Engineer: What is the target, and where does the binder sit?

Analyst: It is a bacterial phosphotransferase, and the binder, a nanobody, sits on a patch of helices and loops. Every structure and outcome here is computed, and none has been tested experimentally.

Engineer: The target sequence is: MSADIWLITGAQASGKSTIADLLARQFERGVHVRGGQFYRWAVRGWVHVGDDAPEEEIVRNLRLRYRLSALSAAEYADADFTTVVQDNIYGQDVAGWLDLVAPRPRYLVVLRPSVDIVSARDAARTTATGKIAYRGDFTPAINDLHVASTPHDLGLWLDTSSQTPEETVANILARQDQARVPTNSNPPRPPAGKGGIGLTGQR

The starting nanobody is: QVQLVESGGGLVQAEGSLRLSCLVSGDYYGMIVMGWYRQAPGKQREFVARIAGERIIEYADSVRGRFTISKDNSKKTLYLQMGSLQPEDTAVYYCRLDGYKDYWGQGTQVTVSS

This is the structural model for those sequences.
């Protein structure tokens, strides 16, 4: 019934956007959802990961961005578009994001080129566009460690240091079964009572 | 509310050793990288060592082979064992916890006399 949903993650400057766009173009009905777009619509008041703000506020904004990208992906997938979401989602947040679009068929790809490759790509991008992704003590080495905190038995992990974007997409498609997220990984809920858990003031 | 408290700094002669400790209190979210940084007078703060998870350890080139980072999860403590200390290692040493938000300790002074 629903089309497939892909999550492409990796460090900043790892090539996520290029790979997500090229992958989405391989499908007859393909959509590329840029997770980072959702904070750009907040014209004031948004706090980012790394800001000097209460951690709870940072997490609240981050979870809103995740929810918006997941809702958008679900709507496109339910409309028969294979949807490729690109975002900076790491660690346990990856499983949380994938749960938001369950039980739809879901795929995870983690791009992990070497830190040297990321650093070189970031420097070139800053020269070309003025974008600064790494500030102060937040470095490509730190971001790679955040990527590495993602459970390694989840999804397809690719070292893309020596690959062109086209080669990377070909590898993703050839190894699609390894990217598949199991649909029955949720823990079982306790059995409901005879009347179940109602929606009106019971949860 | 995460708090980081360093201890173990002090005055030591060149070629000496010190062990710094950083006690972590409170709860934190998400992916975590813990590390040590230092700042000498009139210089920018610089990276010294970091650890992610149980096995991913990185050192600045200037300290590799002389310093060892470790942690004890049961004591919620990060350590920096500093050996073969030189006057150039004189600095305030800071503990850092990096996740959705970074946290810093107040620092502990290390002074290496010649």
């Amino acid at each position: 019934m629903s089309a497939d949903i892909w999550l492409i993650t990796g460090a900043q400057a790892s090539g996520k956007s290029t790979i997500a766009d090229l992958l989405a173009r391989q499908f007859e009905r393909g959509v590329h959802v840029r997770g980072g777009q959702f904070y750009r619509w907040a014209v004031r008041g948004w706090v980012h990961v790394g800001d000097d703000a209460p951690e709870e506020e940072i997490v609240r904004n981050l979870r809103l961005r995740y929810r918006l990208s997941a809702l958008s992906a679900a709507e496109y997938a339910d409309a028969d578009f294979t949807t490729v979401v690109q975002d900076n989602i790491y660690g346990q947040d990856v499983a949380g994001w994938l749960d938001l679009v369950a039980p739809r068929p879901r795929y995870l790809v983690v791009l992990r080129p070497s830190v040297d490759i990321v650093s070189a790509r970031d420097a070139a991008r800053t020269t070309a566009t003025g974008k600064i992704a790494y500030r102060g003590d937040f470095t490509p080495a730190i971001n790679d460690l955040h990527v590495a905190s993602t459970p390694h038995d989840l999804g397809l992990w690719l070292d893309t240091s020596s690959q062109t974007p086209e080669e990377t997409v070909a590898n993703i498609l050839a190894r699609q079964d390894q990217a598949r997220v199991p649909t029955n990984s949720n823990p079982p809920r306790p059995p409901a009572g005879k009347g179940g858990i109602g929606l009106t003031g019971q949860r | 509310q995460v708090q980081l408290v360093e201890s173990g700094g002090g005055l030591v002669q060149a070629e000496g050793s010190l062990r710094l400790s950083c006690l972590v209190s409170g709860d934190y979210y998400g992916m975590i990288v813990m590390g040590w940084y230092r700042q000498a007078p009139g210089k920018q703060r610089e990276f010294v060592a970091r650890i992610a998870g149980e096995r991913i350890i990185e050192y600045a080139d200037s300290v590799r082979g002389r310093f060892t980072i470790s942690k004890d999860n049961s004591k919620k403590t990060l350590y920096l064992q500093m050996g073969s200390l030189q006057p150039e290692d004189t600095a305030v040493y800071y503990c850092r916890l990096d996740g959705y938000k970074d946290y810093w300790g107040q620092g502990t002074q290390v002074t290496v006399s010649s």

Analyst: Numbering runs sequentially along each chain, not by an antibody scheme. Each trial mutates the incumbent, the best binder so far.

Engineer: Would tyrosine in place of Ile56, in CDR2, strengthen the grip?

Analyst: Yes, predicted binding strengthens. Isoleucine touches only target Leu145, while tyrosine also reaches Ala148 and hydrogen-bonds to Arg112. The pose shifts and some contacts elsewhere go, but the longer, polar-tipped ring seems to compensate. This becomes the incumbent.

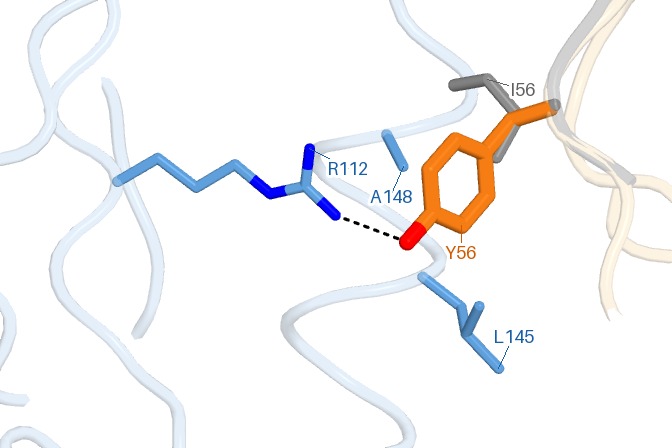
Tyrosine (orange) in place of Ile56 (gray), with target Arg112, Leu145 and Ala148 (blue). In every panel, a dashed line is a polar contact in that particular model; only those that persist from model to model count as bonds in the text.

Engineer: Is the effect of tyrosine in place of Lys101, in CDR3, positive, negative or null?

Analyst: Strongly negative in the prediction, with no reliable pose. Lysine hydrogen-bonds to the target's Ala53 backbone and lies along Glu55 and Ile58. A rigid, neutral ring probably cannot mimic that flexible, charged arm.

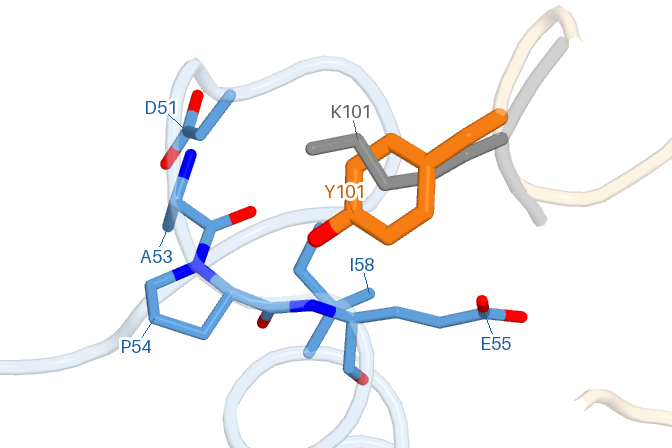
Tyrosine in place of Lys101, with target Ala53, Glu55 and Ile58.

Engineer: Suppose proline goes in place of Gly30 in CDR1, and glutamate in place of Asp98 in CDR3. An upgrade?

Analyst: No, a large predicted downgrade, without a credible complex. Gly30 only grazes target Asp93 and Gly196, and Asp98 grazes Ile142 and His146. Proline might distort the loop, but either mutation could be responsible.

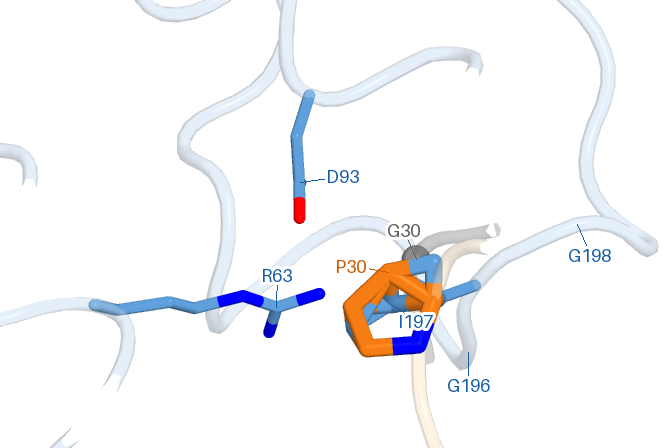
Proline in place of Gly30, with target Arg63, Asp93 and Gly196.

Engineer: Would lysine in place of Gly30, with phenylalanine in place of Tyr103 in CDR3, tighten binding?

Analyst: No, the modelled grip is far weaker and the pose uncertain. Phenylalanine lacks the hydroxyl that Tyr103 offers target Glu55, and lysine may crowd the space glycine leaves open.

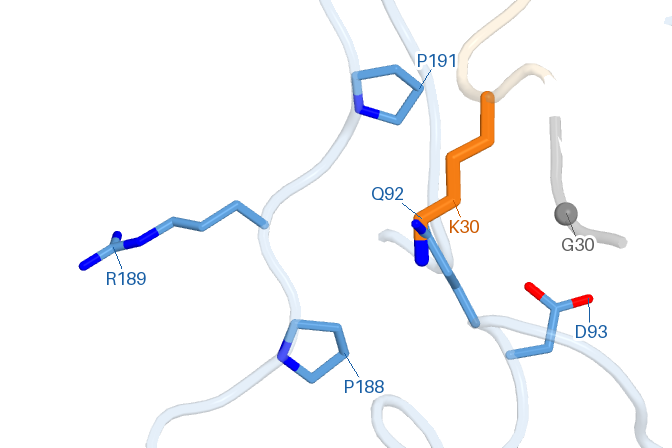
Lysine in place of Gly30, with target Gln92 and Asp93.

Engineer: What is the effect of methionine in place of Gly99 and arginine in place of Tyr100, both in CDR3?

Analyst: Sharply negative for predicted affinity, with no dependable pose. Gly99 just brushes target His146, while Tyr100 rests on Val59 and Leu62 and hydrogen-bonds to Asp93. Arginine may suit that greasy patch poorly, or methionine may not fit.

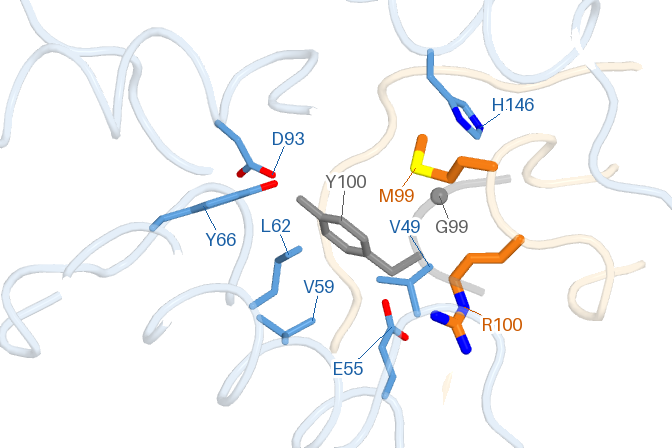
Arginine in place of Tyr100 and methionine in place of Gly99, with target Val59, Leu62, Asp93 and His146.

Engineer: Would phenylalanine in place of Ala52 and methionine in place of Glu58, both in CDR2, be an upgrade?

Analyst: No, a steep computed downgrade, with no convincing placement. Ala52 already sits against target Ala148 and Ser149, so a ring may lack room. Glu58 only skims Leu145, but its share is unknown.

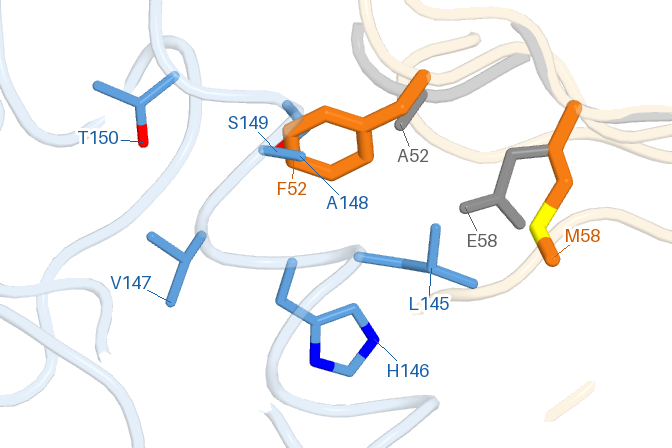
Phenylalanine in place of Ala52 and methionine in place of Glu58, with target Leu145, Ala148 and Ser149.

Engineer: Would serine in place of Met31 and valine in place of Ile32, in CDR1, strengthen the hold?

Analyst: Yes, it is predicted to strengthen. Methionine leans on target Tyr90 and His146, whereas serine hydrogen-bonds to His146. Position 32 stays peripheral. As the pose shifts, binder Val33 gains target Ile142 and His146, though Tyr56 loses its bond to Arg112. Smaller side chains may let the loop settle closer. Both carry forward.

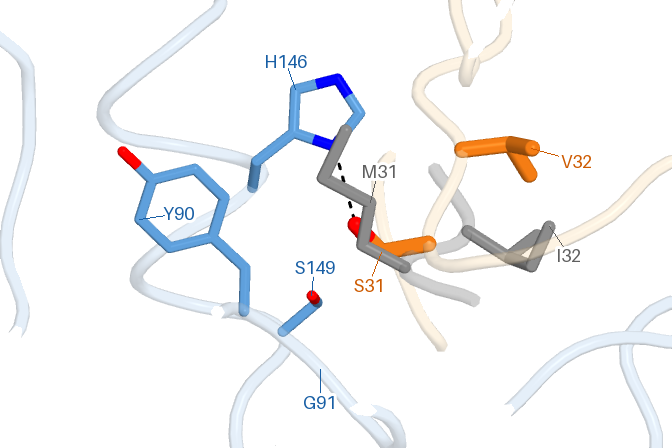
Serine in place of Met31 and valine in place of Ile32, with target Tyr90, His146 and Ser149.

Engineer: Is isoleucine in place of Val33 in CDR1, with aspartate in place of Arg96 in CDR3, positive or negative?

Analyst: Heavily negative in the model, which finds no trustworthy pose. Val33 nestles among target Ile142, Leu145 and His146, and Arg96 hydrogen-bonds to the Asp137 backbone. Isoleucine could overfill that spot, and aspartate could repel Asp137.

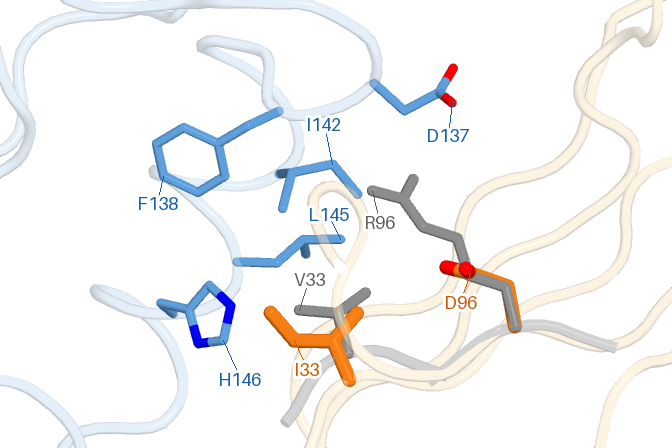
Isoleucine in place of Val33 and aspartate in place of Arg96, with target Asp137, Ile142, Leu145 and His146.

Engineer: Suppose phenylalanine goes in place of Asp27 in CDR1, and serine in place of Asp102 in CDR3. An upgrade?

Analyst: No, a predicted downgrade. Serine removes a like charge near target Asp137, but phenylalanine gives up Asp27's salt bridge to Lys194. Binder Ser31 and Asp98 also lose hydrogen bonds to target His146. Those losses may outweigh the relief.

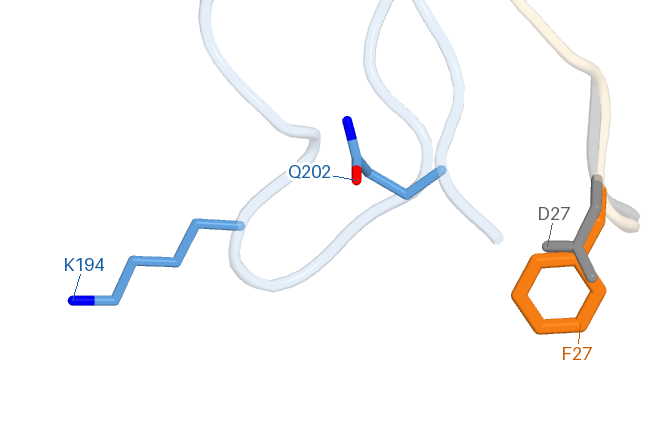
Phenylalanine in place of Asp27, with target Lys194 and Gln202.

Engineer: Would phenylalanine in place of Tyr28 in CDR1, with histidine in place of Tyr100, improve the grip?

Analyst: No, the expected grip is much weaker. Either ring at 28 hardly meets the target. Histidine keeps target Val59 and Leu62 but hydrogen-bonds to Glu55 instead of Asp93. Losing Asp93 may matter, though the contacts don't explain so large a drop.

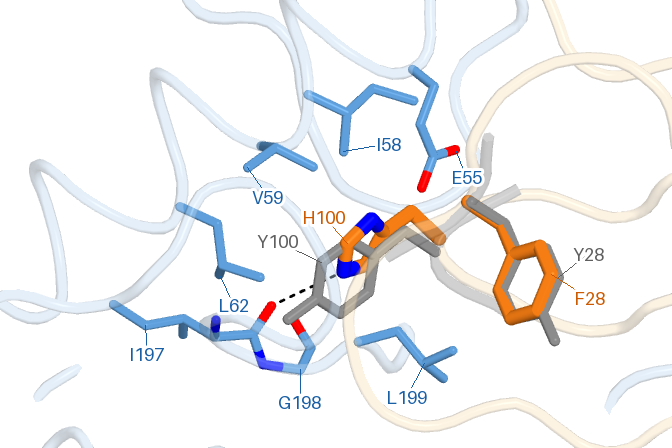
Histidine in place of Tyr100 and phenylalanine in place of Tyr28, with target Glu55, Val59 and Leu62.

Engineer: What is the effect of glutamine in place of Tyr28, with threonine in place of Arg50 in CDR2?

Analyst: Negative, by prediction. Position 28 remains marginal. Arginine lies against target Ile142 and Leu145, which threonine scarcely reaches, and binder Val33 loses Ile142 too. Thinner hydrophobic contact is a plausible cause.

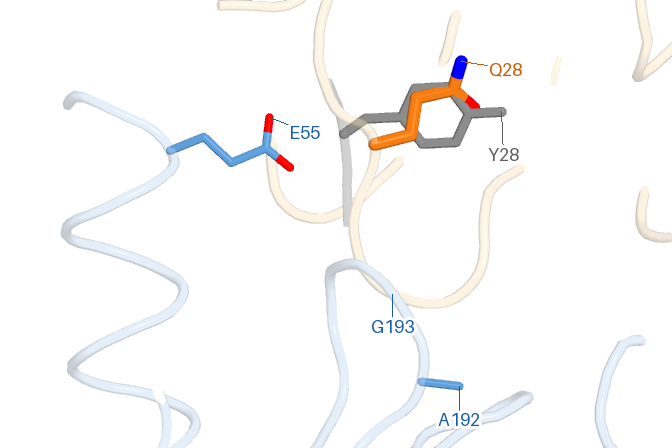
Glutamine in place of Tyr28, with target Glu55, Ala192 and Gly193.

Engineer: Would histidine in place of Tyr29 in CDR1 and lysine in place of Tyr56 be an upgrade?

Analyst: No, a major modelled downgrade, with no settled pose. Tyr29 covers target Glu55, Val59 and Lys194, while Tyr56 now touches Ala148 and hydrogen-bonds to His152. Both replacements offer less flat surface, and either could be costly.

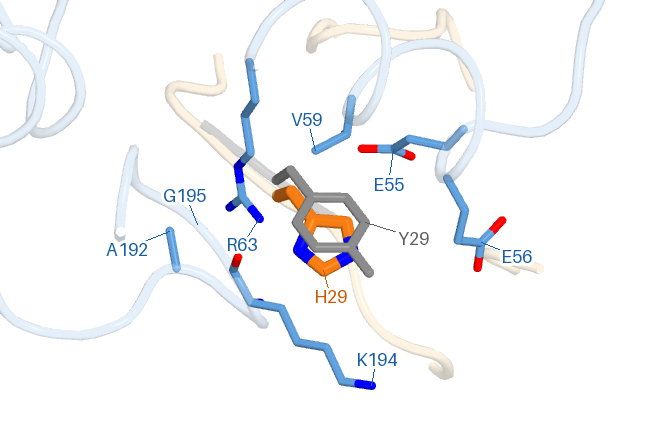
Histidine in place of Tyr29, with target Glu55, Val59 and Lys194.

Engineer: Would tryptophan in place of Asp27, with threonine in place of Arg55 in CDR2, strengthen binding?

Analyst: No, predicted binding weakens. Tryptophan touches target Lys194 but cannot form aspartate's salt bridge, and neither residue at binder position 55 makes steady contact. As with phenylalanine, the missing charge is a likely cause.

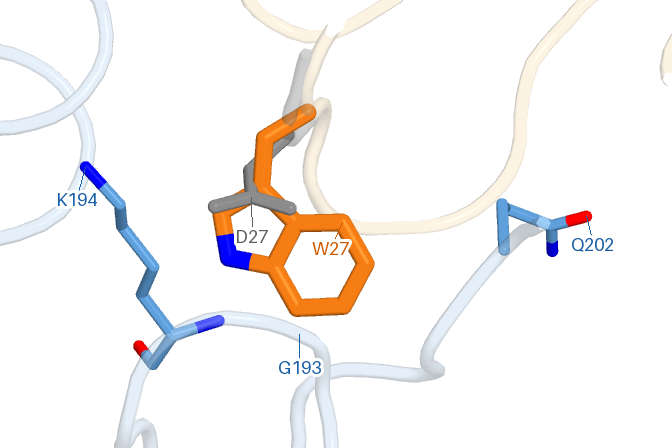
Tryptophan in place of Asp27, with target Gly193, Lys194 and Gln202.

Engineer: Is leucine in place of Val32, alone, positive, negative or null?

Analyst: Strongly negative for computed affinity. Valine just grazes target His146, while leucine presses on it and Tyr90. But the pose shifts, and binder Ser31, Val33 and framework Arg45 lose their contacts with target His146, Ile142 and Asp137, respectively. Since isoleucine is tolerated, leucine's shape may be the problem.

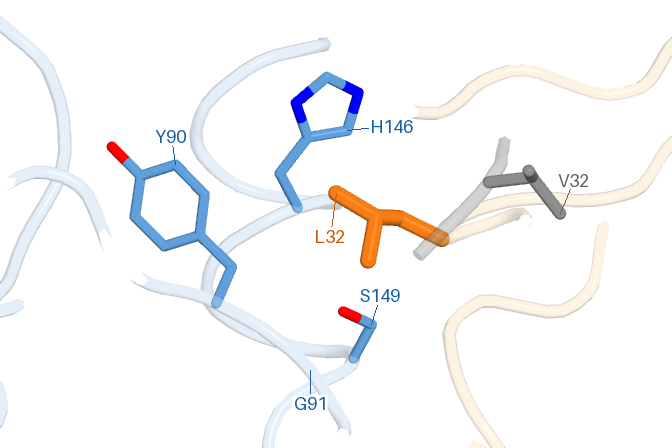
Leucine in place of Val32, with target Tyr90, His146 and Ser149.

Engineer: Suppose tyrosine goes in place of Ser31 and tryptophan in place of Tyr100. An upgrade?

Analyst: No, a large predicted downgrade, and the pose is unresolved. The original side chains hydrogen-bond to target His146 and Asp93, respectively, and the bulkier replacements may be unable to keep those bonds.

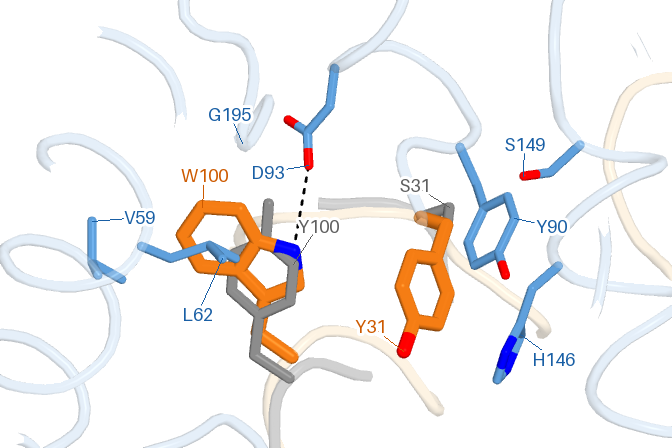
Tryptophan in place of Tyr100 and tyrosine in place of Ser31, with target Val59, Asp93 and His146.

Engineer: Would asparagine in place of Glu58, alone, strengthen the grip?

Analyst: No, the modelled grip weakens greatly, leaving no reliable pose. Glutamate now lies against target Leu145, which shorter, neutral asparagine may miss, but that contact hardly explains the size of the loss.

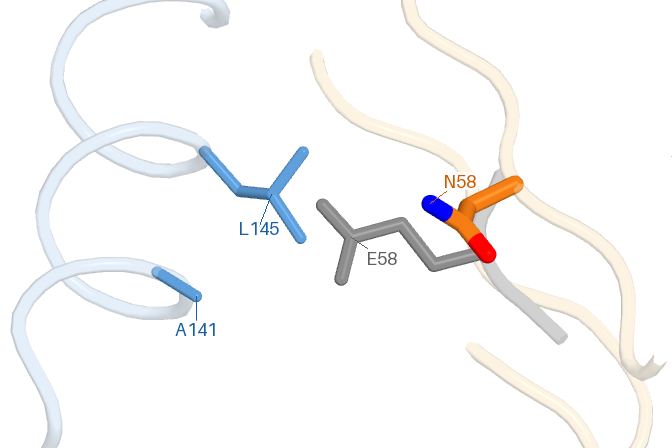
Asparagine in place of Glu58, with target Ala141 and Leu145.

Engineer: What is the effect of valine in place of Arg50 and histidine in place of Asp98?

Analyst: Positive, in the prediction. Valine keeps target Leu145 but gives up Ile142. Histidine retains aspartate's contact with Ile142 and hydrogen bonds to His146, and adds Phe138. Binder Tyr56 regains target Arg112, while Arg45 loses its salt bridge to Asp137. Both mutations plausibly suit this hydrophobic area, though neither is isolated. This becomes the incumbent.

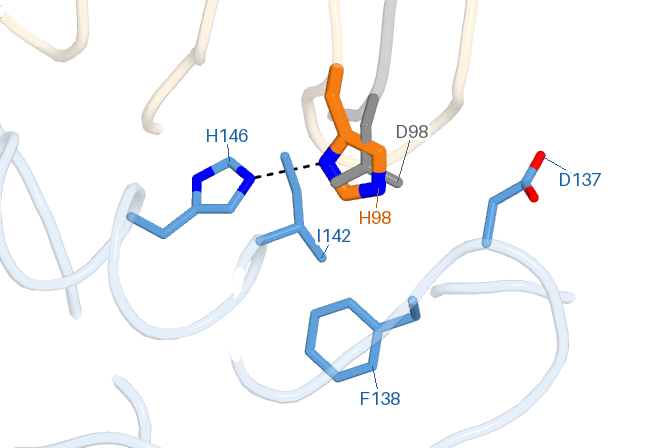
Histidine in place of Asp98, with target Phe138, Ile142 and His146.

Engineer: Would glycine in place of Ser31 and phenylalanine in place of Tyr100 be an upgrade?

Analyst: No, an expected downgrade. Glycine loses serine's hydrogen bonds to target His146, and phenylalanine keeps Val59 and Leu62 but loses Asp93. Each removes a hydroxyl, suggesting at least one of them matters.

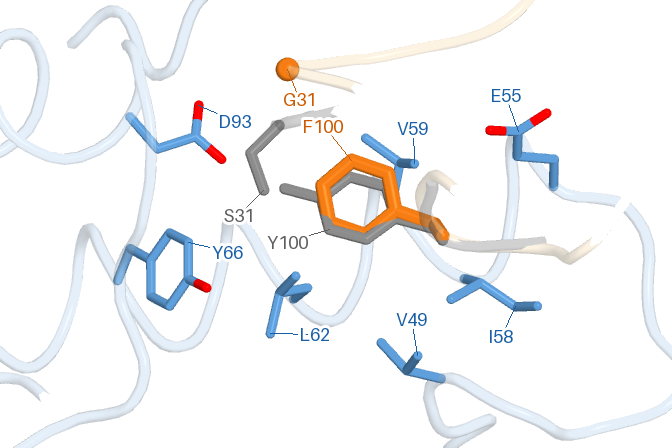
Phenylalanine in place of Tyr100 and glycine in place of Ser31, with target Val59, Leu62 and Asp93.

Engineer: Which design is best overall?

Analyst: The one carrying Ser31, Val32, Val50, Tyr56 and His98. It is predicted to bind far better than the start, with a confidently modelled interface. Its sequence is: QVQLVESGGGLVQAEGSLRLSCLVSGDYYGSVVMGWYRQAPGKQREFVAVIAGERYIEYADSVRGRFTISKDNSKKTLYLQMGSLQPEDTAVYYCRLHGYKDYWGQGTQVTVSS

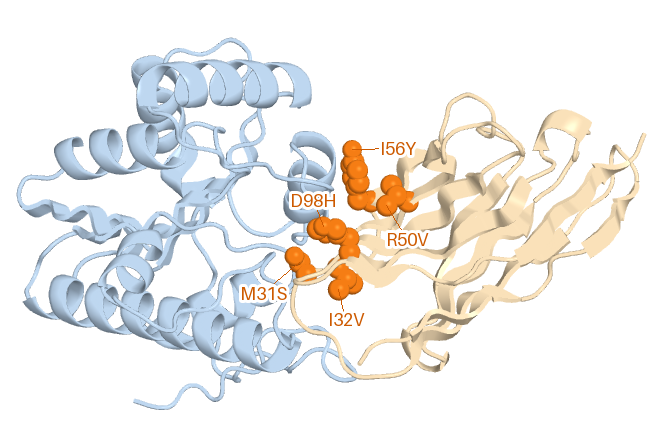
The final complex, with the target pale blue, the binder pale orange and the mutated side chains as orange spheres.

Engineer: So what does this target want from a binder?

Analyst: Around target Ile142, Leu145 and His146, the predictions favor compact binder residues, Val33, Val50 and Ala52, with Ser31 and His98 hydrogen-bonding to His146. Tyr56 extends that patch to target Arg112. Around target Glu55, Val59 and Asp93, they favor tyrosines at binder positions 29, 100 and 103, with flexible Lys101 reaching the target's Ala53 backbone. They also favor binder Asp27 opposite target Lys194, and keeping Glu58.

They disfavor leucine at binder position 32, asparagine at 58 and tyrosine at 101, each tested alone. Less certainly, because the mutations come in pairs, they argue against replacing the loop glycines, adding bulk at 31, 33 or 52, placing an acid at 96, or removing hydroxyls that bond to the target.